# Designing an antibody against ribosomal protein uL23

The target is uL23, a protein of the large ribosomal subunit, from Pseudomonadota.

Target sequence: MKQERLLQILLEPVVTEKSTYVAEAGNQAVFKVCRDATKSEIKAAVESLFSVRVLDVNVVNLKGKMKRHGRFYGRRNGSRKAYVRLSEDSRIELSVNP

Starting antibody Fv: VH: EVQLVESGGGLVQPGGSLRLSCAASGFTLSTYYIHWVRQAPGKGLEWVAKILSYYGNTYYADSVKGRFTISADTSKNTAYLQMNSLRAEDTAVYYCSRWDISSPDNPLDYWGQGTLVTVSS VL: DIQMTQSPSSLSASVGDRVTITCRASQDISNYLAWYQQKPGKAPKLLIYSASTLQSGVPSRFSGSRSGTDFTLTISSLQPEDFATYYCQQGYRIPSATFGQGTKVEIK

Predicted starting complex, target first:
């Protein structure tokens, strides 16, 4: 996988009360990822960019909400999230604050 | 062509400070891990620190945590190692090298010529 | 911490000999092992990565192999320019990059 692709896989960390809980309880990190990202690409990107080892990757596709615009229905862009479980000796520090 | 050039080595007293530079050319430093690896006289290679300046990630060997700081200036395509509270055991040739983030096994494919740091009272 | 144990620590060989250097990891590192050559007064040079993949520009007499946690660097026919110290380095247990102690190859 080329550097450019690897840098495009992870869009942003997801830091919420729920994602903070999974980080503490199960040594997981949550990322918003590009919609065409595979599990293997997500694993490679997280391992290389954060210098960690990934045990498991679970992905969730979140459909965009249907929205009326005049006489038309349109779907907002969906999102793709990855729940990345790290080895016991790996940690990723994530920050939410602006 | 890819090059890494270290500078800033010299003689320093125990407890002193020194700043090493690693000037990169032929590639964009920010998308590579830049490593510092040292070699004490007559000894093997010891990893010291690395930085990925794209995200600002820094990592240190336990022997230097709290004393050394790795940084980078992407506008100058240069990495730095600030060494504080130096000890005699820090005496070594210091090499910088690079690690392509696209390579999952993390080999160090290019190395500078090294700069000698001598810590002597 | 992971330990990388090289053997032998030194060896003497004649030009044309087959030379084998072994590196053992204290735990599984997949194929995430690199070999480096260092000549006196010079920086290390990458020879092999991913246990067996030859770096560009490295002579084909160098080869690498893996059996479990045992890794081998082989020089099929030793040349005078191969007089050097060889290091293995694991890239699996990160963030650190752990090197073996080195193997000095001397020509008889």

The site spans an N-terminal helix carrying Q3, L6 and L7, a helix ending in S48, L49 and F50, and the following loop of S51, V52 and R53. Numbering is sequential along each chain, rather than by an antibody convention.

All structures and binding outcomes here are computational predictions, not measurements. Each design is compared with the parent sequence, the best one so far.

## Around Q3 and R53

Design 1 makes heavy-chain Y32Q, replacing a CDR-H1 ring that rests against target Q3. It is inferior by the score. The glutamine hydrogen-bonds to Q3, but heavy-chain D100 stops doing so, suggesting that the two compete for one partner.

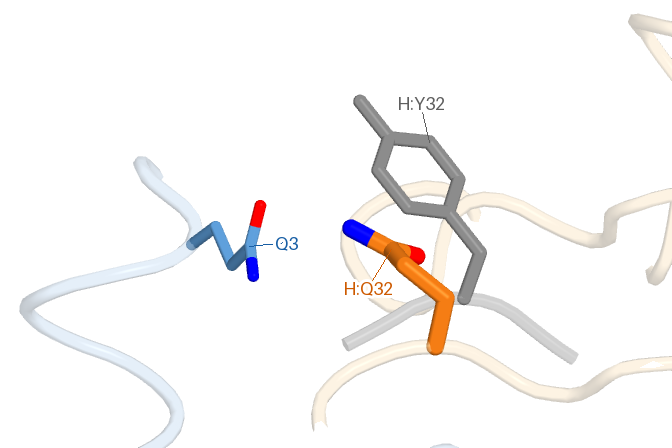
Heavy-chain Y32Q beside target Q3, with the old side chain gray, the new one orange and target residues blue. Only one of the repeated predictions is pictured each time, with dashes for its possible hydrogen bonds; the discussion ignores those that don't recur across predictions.

Design 2 combines heavy-chain L52W + S102D with light-chain I94V. L52 touches target L49, S102 grazes the N-terminus, and I94 contacts S51 and V52. The result is far inferior, with no reliable binding pose predicted. Tryptophan may be too bulky, but no mutation is tested alone.

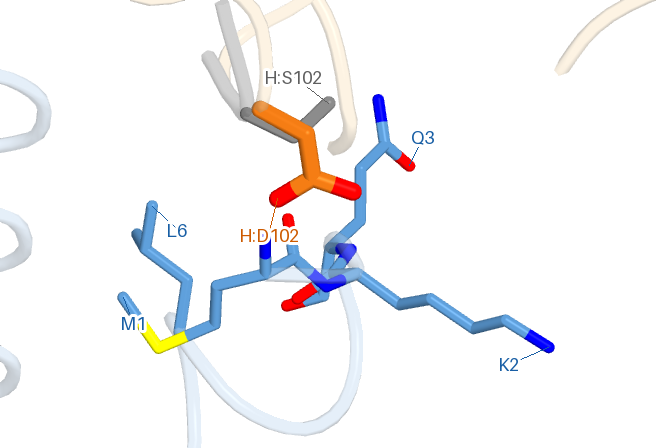
Heavy-chain S102D laid onto the parent's pose, near target M1, K2, Q3 and L6.

Design 3 pairs heavy-chain Y33N + S102A with light-chain G91N. Y33 hydrogen-bonds to the backbone of target S48 and L49, S102 skims the N-terminus, and the G91 backbone bonds to R53. This combination scores as inferior. A102 packs against Q3 and N91 keeps the backbone bond, but N33 hardly reaches S48, so its shortness is a plausible cause.

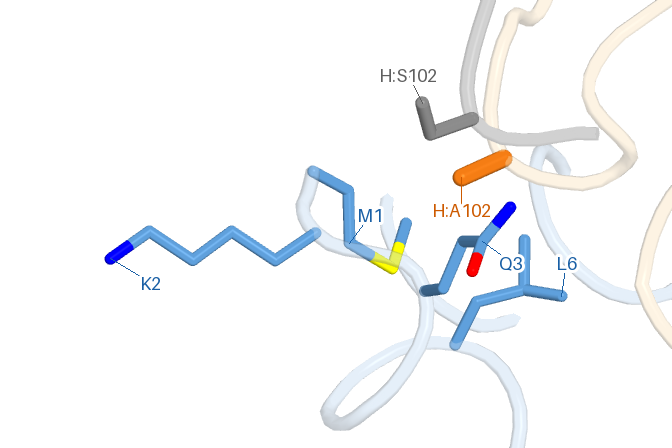
Heavy-chain S102A near target M1, K2, Q3 and L6.

Design 4 joins heavy-chain Y32Q, at the Q3 contact, to light-chain G91K + Y92Q, where both backbones bond to target R53 and the tyrosine also lies against it. It proves far inferior, and no convincing complex emerges. Lysine might repel the arginine, though the mutations cannot be separated.

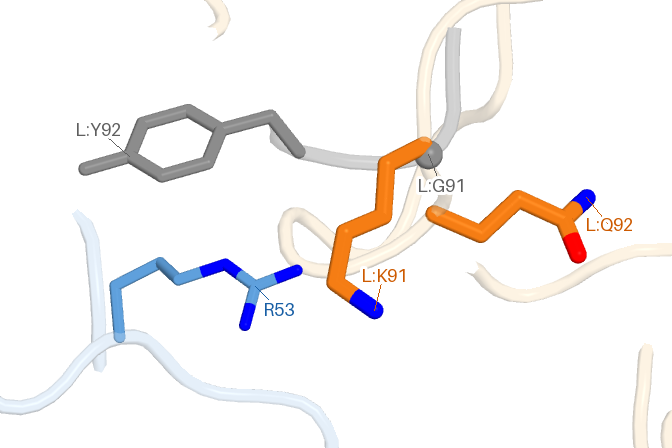
Light-chain G91K + Y92Q laid onto the parent's pose, beside target R53.

Design 5 makes light-chain Y92M alone, exchanging that ring on R53 for a flexible chain. By the score, it is inferior. Methionine still touches R53, but the arginine loses its bonds to light-chain positions 91 and 92 and heavy-chain P104, and its contact with light-chain Y32. The ring probably holds R53 in position for these partners.

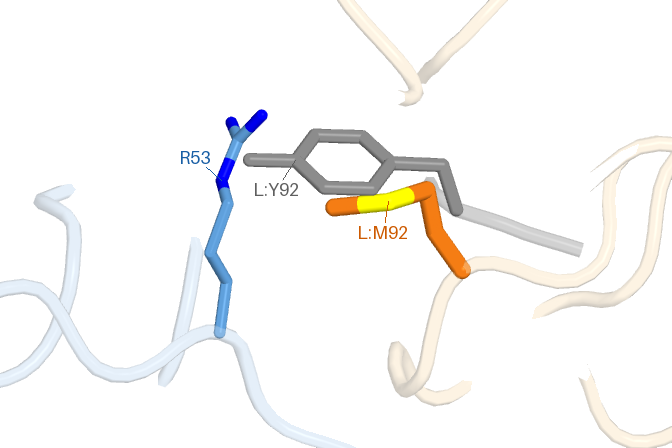
Light-chain Y92M beside target R53.

## From L49 to R53

Design 6 brings together heavy-chain S53P + S102A and light-chain I94L. S53 has no lasting target contact, S102 brushes the N-terminus, and I94 sits on S51 and V52. It is superior by the score, and all three mutations enter the parent sequence. L94 also reaches R53 and A102 meets Q3, although heavy-chain T31 leaves L7 and P104 loses its R53 bond. Added packing may help, or proline may stiffen CDR-H2; no single mutation can take the credit.

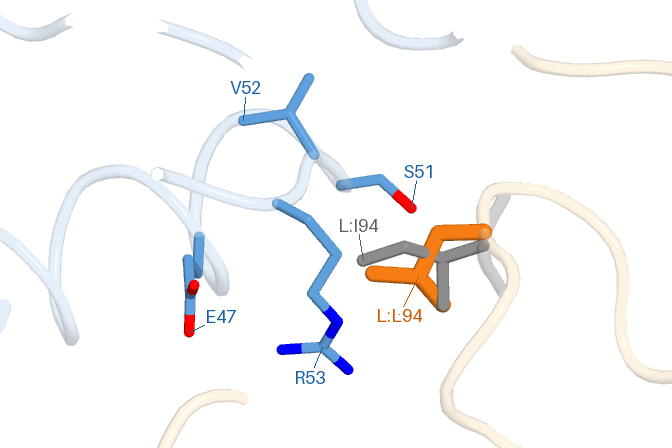
Light-chain I94L among target E47, S51, V52 and R53.

Design 7 places heavy-chain Y55K where a CDR-H2 ring covers target L49 and F50. The score is essentially unchanged, so the parent stays. Lysine touches both residues, presumably through the hydrocarbon part of its side chain.

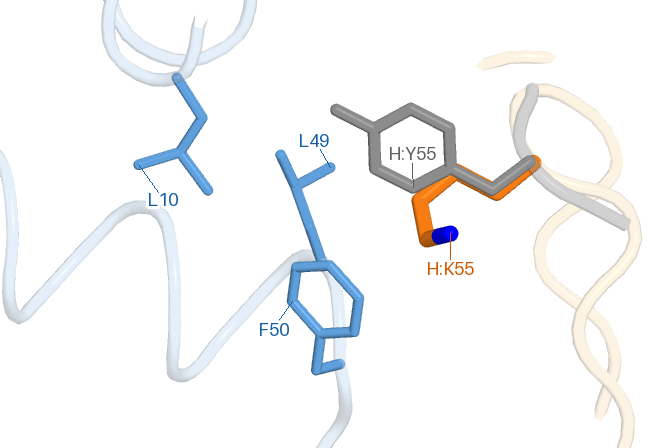
Heavy-chain Y55K near target L10, L49 and F50.

Design 8 repeats heavy-chain Y55K at that patch and adds light-chain G91N + A97L. G91 bonds to target R53, while A97 makes no steady contact. It comes out level with the parent and is not kept. K55 now touches only L49, N91 retains the backbone bond and L97 stays off the target. Heavy-chain Y33 loses its L49 bond and W99 its S48 contact, with no evident net cost.

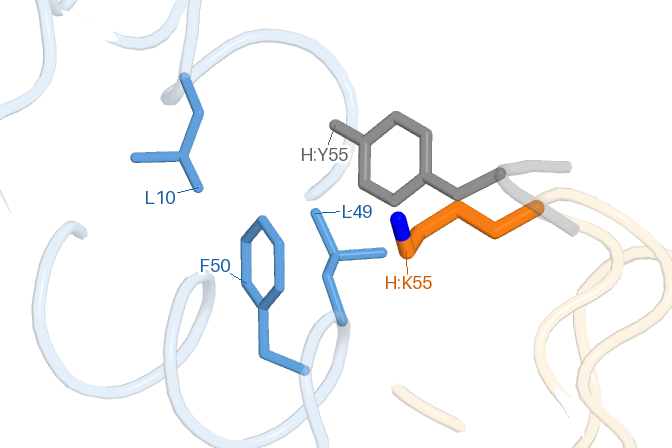
Heavy-chain Y55K in the combined design, near target L10, L49 and F50.

Design 9 isolates light-chain G91N, at the glycine whose backbone bonds to R53. The score rates it inferior. The bond survives, so the contacts explain neither this decline nor its absence in design 8.

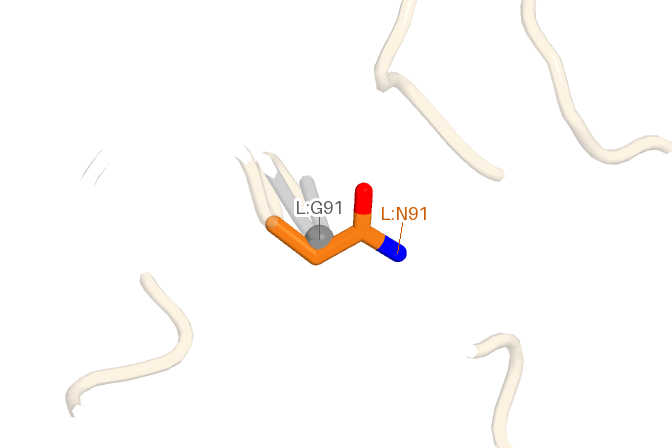
Light-chain G91N, with no target residue close enough to be drawn.

Design 10 introduces light-chain P95R at a CDR-L3 proline that only grazes target S51. This design is inferior. Arginine bonds to the backbone of target F50, S51 and R91, while light-chain L94 leaves V52 and heavy-chain W99 leaves S48. Proline's restraint on the loop may be worth more than the new bonds.

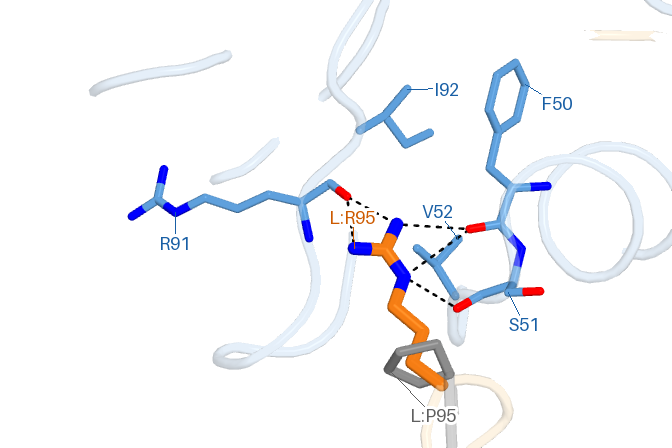
Light-chain P95R among target F50, S51, V52, R91 and I92.

## The two helices

Design 11 trims a methyl group with heavy-chain T31S, where threonine bonds to target Q3 through both backbone and side chain. The score is comparable, and the parent stands. Serine keeps only the backbone bond, but a new bond from heavy-chain Y32 to Q3 may compensate.

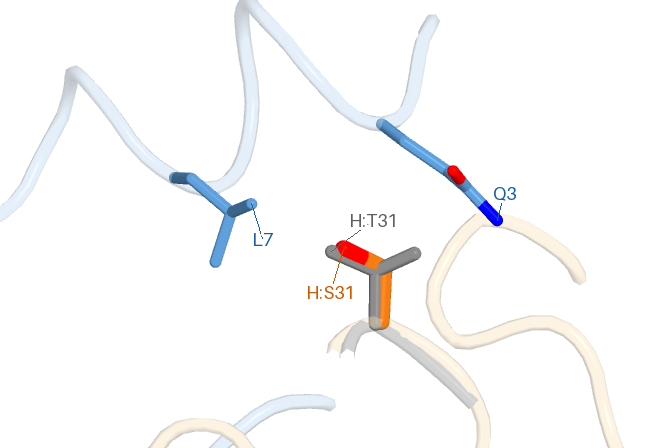
Heavy-chain T31S near target Q3 and L7.

Design 12 makes heavy-chain W99S, removing a large CDR-H3 ring that presses against target S48. It scores as superior and becomes the parent sequence. Serine makes no steady target contact, and heavy-chain A102 stops packing against Q3. The contacts do not explain the gain; perhaps tryptophan crowds the interface.

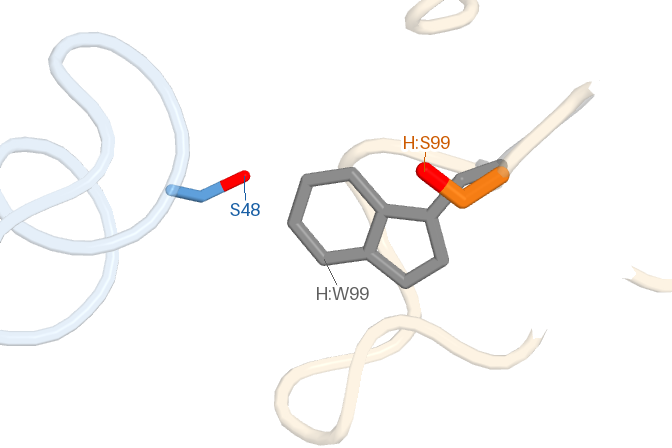
Heavy-chain W99S near target S48.

Design 13 carries heavy-chain Y59M + D100Y + I101V. Y59 bonds to the target F50 backbone and touches S51, D100 bonds to Q3, and I101 nestles against Q3, L6 and L7. The outcome is far inferior, without a dependable predicted pose. Altering several anchors at once is probably too much, and their individual costs are unknown.

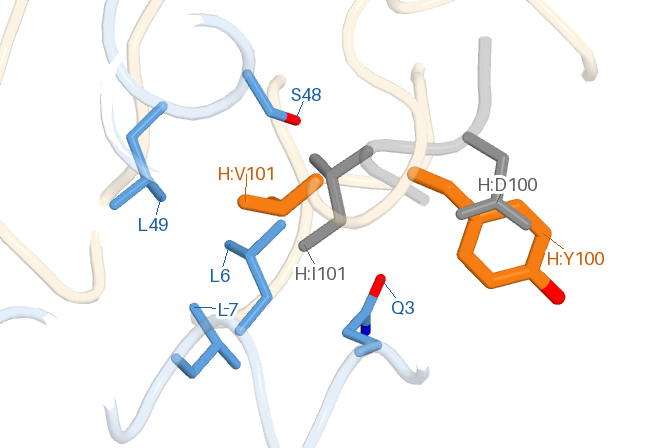
Heavy-chain D100Y + I101V near target Q3, L6, L7, S48 and L49.

Design 14 makes heavy-chain Y33D alone, replacing the tyrosine that bonds to the S48 and L49 backbone. By the score, it is far inferior. Aspartate scarcely reaches S48. A helix end exposes carbonyl oxygens that need a hydrogen-bond donor, and a short, negative side chain probably offers neither the reach nor the chemistry.

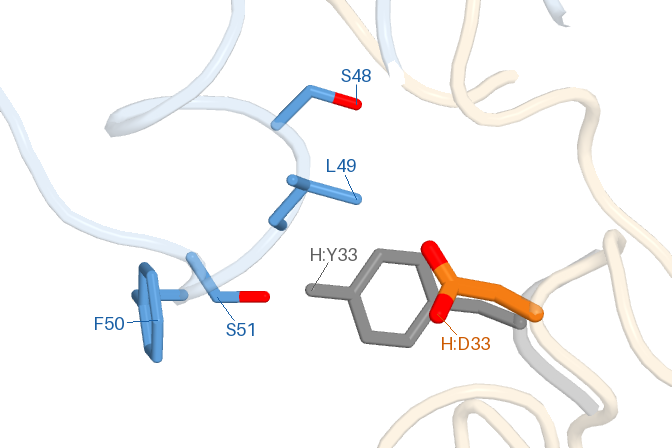
Heavy-chain Y33D near target S48, L49, F50 and S51.

## The S51 loop and the flanking helices

Design 15 combines heavy-chain Y32S with light-chain Y32G + P95G. The tyrosines rest on target Q3 and R53 respectively, and the proline skims S51. It ranks as far inferior. G95 gains a backbone bond to S51, but both tyrosine contacts vanish, along with the bonds from light-chain G91 and Y92 to R53. Lost packing and looser loops could both contribute.

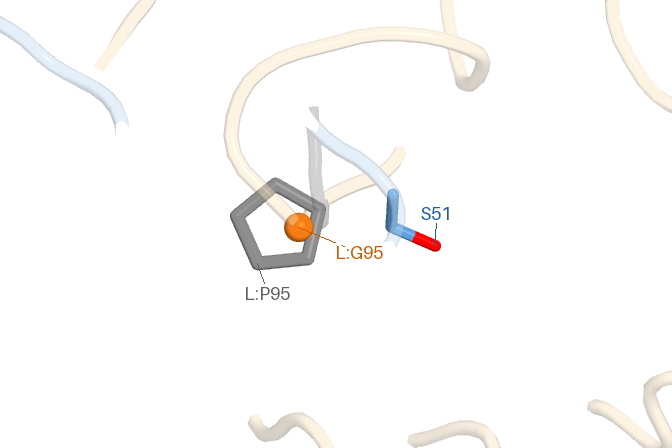
Light-chain P95G beside target S51.

Design 16 makes heavy-chain T31N + D100E, both at residues bonded to target Q3, plus light-chain L94I, where leucine spans S51 to R53. The score finds it far inferior. I94 keeps the same partners, while N31 retains only the backbone bond to Q3 and touches L7. E100 hardly meets Q3, hinting that acid length matters, though this mutation is not isolated.

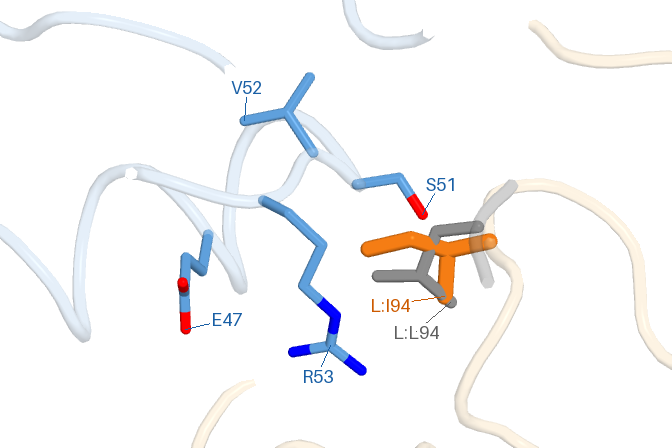
Light-chain L94I among target E47, S51, V52 and R53.

Design 17 substitutes heavy-chain K50V, at a CDR-H2 lysine that hydrogen-bonds to target S51. This single mutation is far inferior by the score. Valine loses touch with the target, and although heavy-chain Y33 picks up a bond to S51, contacts with Q3 and R53 are lost. Lysine's long, polar reach seems to help seat the wider interface.

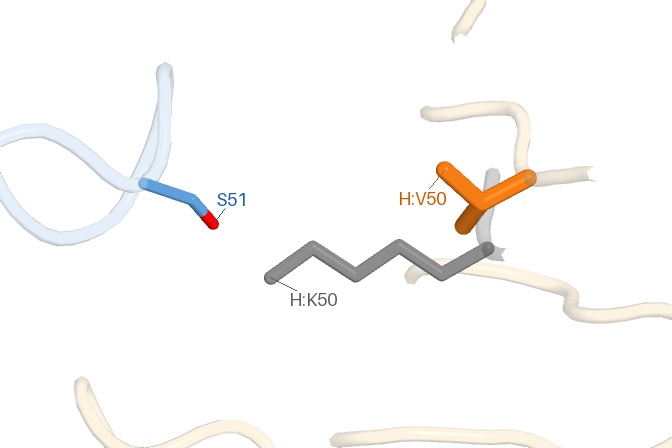
Heavy-chain K50V near target S51.

Design 18 pairs heavy-chain Y33G with light-chain G91V + Y92D. Y33 bonds to the target S48 and L49 backbone, and the other two hold R53. The result is far inferior. D92 forms a salt bridge with R53, but G33 and V91 make no steady contact and the pose shifts. One charge pair apparently cannot replace the lost anchors.

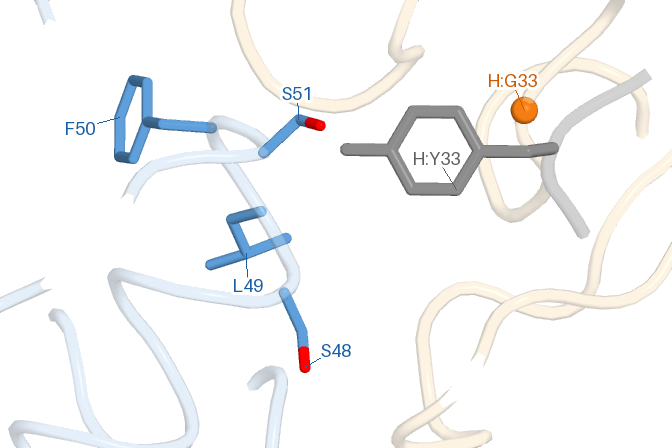
Heavy-chain Y33G near target S48, L49, F50 and S51.

## What the site asks of a binder

The best is design 12, carrying heavy-chain S53P + W99S + S102A and light-chain I94L. It is far superior to the start by the score, with a confidently predicted interface.

Its sequence: VH: EVQLVESGGGLVQPGGSLRLSCAASGFTLSTYYIHWVRQAPGKGLEWVAKILPYYGNTYYADSVKGRFTISADTSKNTAYLQMNSLRAEDTAVYYCSRSDIASPDNPLDYWGQGTLVTVSS VL: DIQMTQSPSSLSASVGDRVTITCRASQDISNYLAWYQQKPGKAPKLLIYSASTLQSGVPSRFSGSRSGTDFTLTISSLQPEDFATYYCQQGYRLPSATFGQGTKVEIK

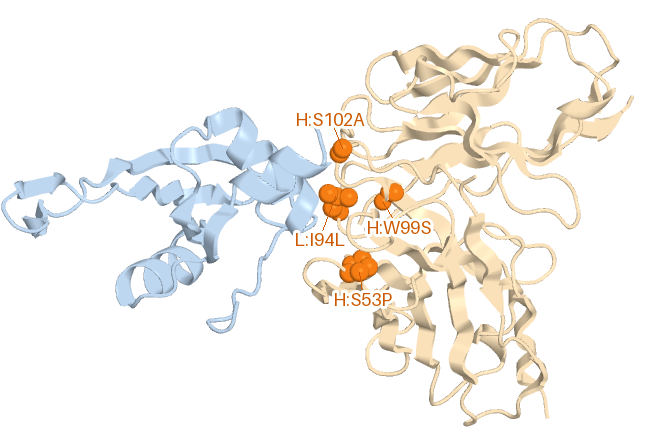
The whole final complex, with the target pale blue, the binder pale orange and side chains that differ from the start as orange spheres.

The predictions favor long hydrogen-bond donors around target S48 to S51, above all heavy-chain Y33 and K50, supported by N57 and Y59. On the N-terminal helix, they favor keeping heavy-chain D100 and the Y32 ring at Q3, with hydrophobic I101 against L6 and L7. Heavy-chain position 31 accepts serine, and position 55 accepts lysine.

Target R53 is best accommodated by light-chain Y92, alongside Y32 and a glycine at 91, with P95 retained nearby. Light-chain L94 and heavy-chain P53 and A102 are supported only as a group, whereas small serine at heavy-chain 99 is favored over tryptophan on its own.

The predictions argue against shortening the donors, removing the rings around Q3 and R53, or trading established contacts for a new hydrogen bond or salt bridge.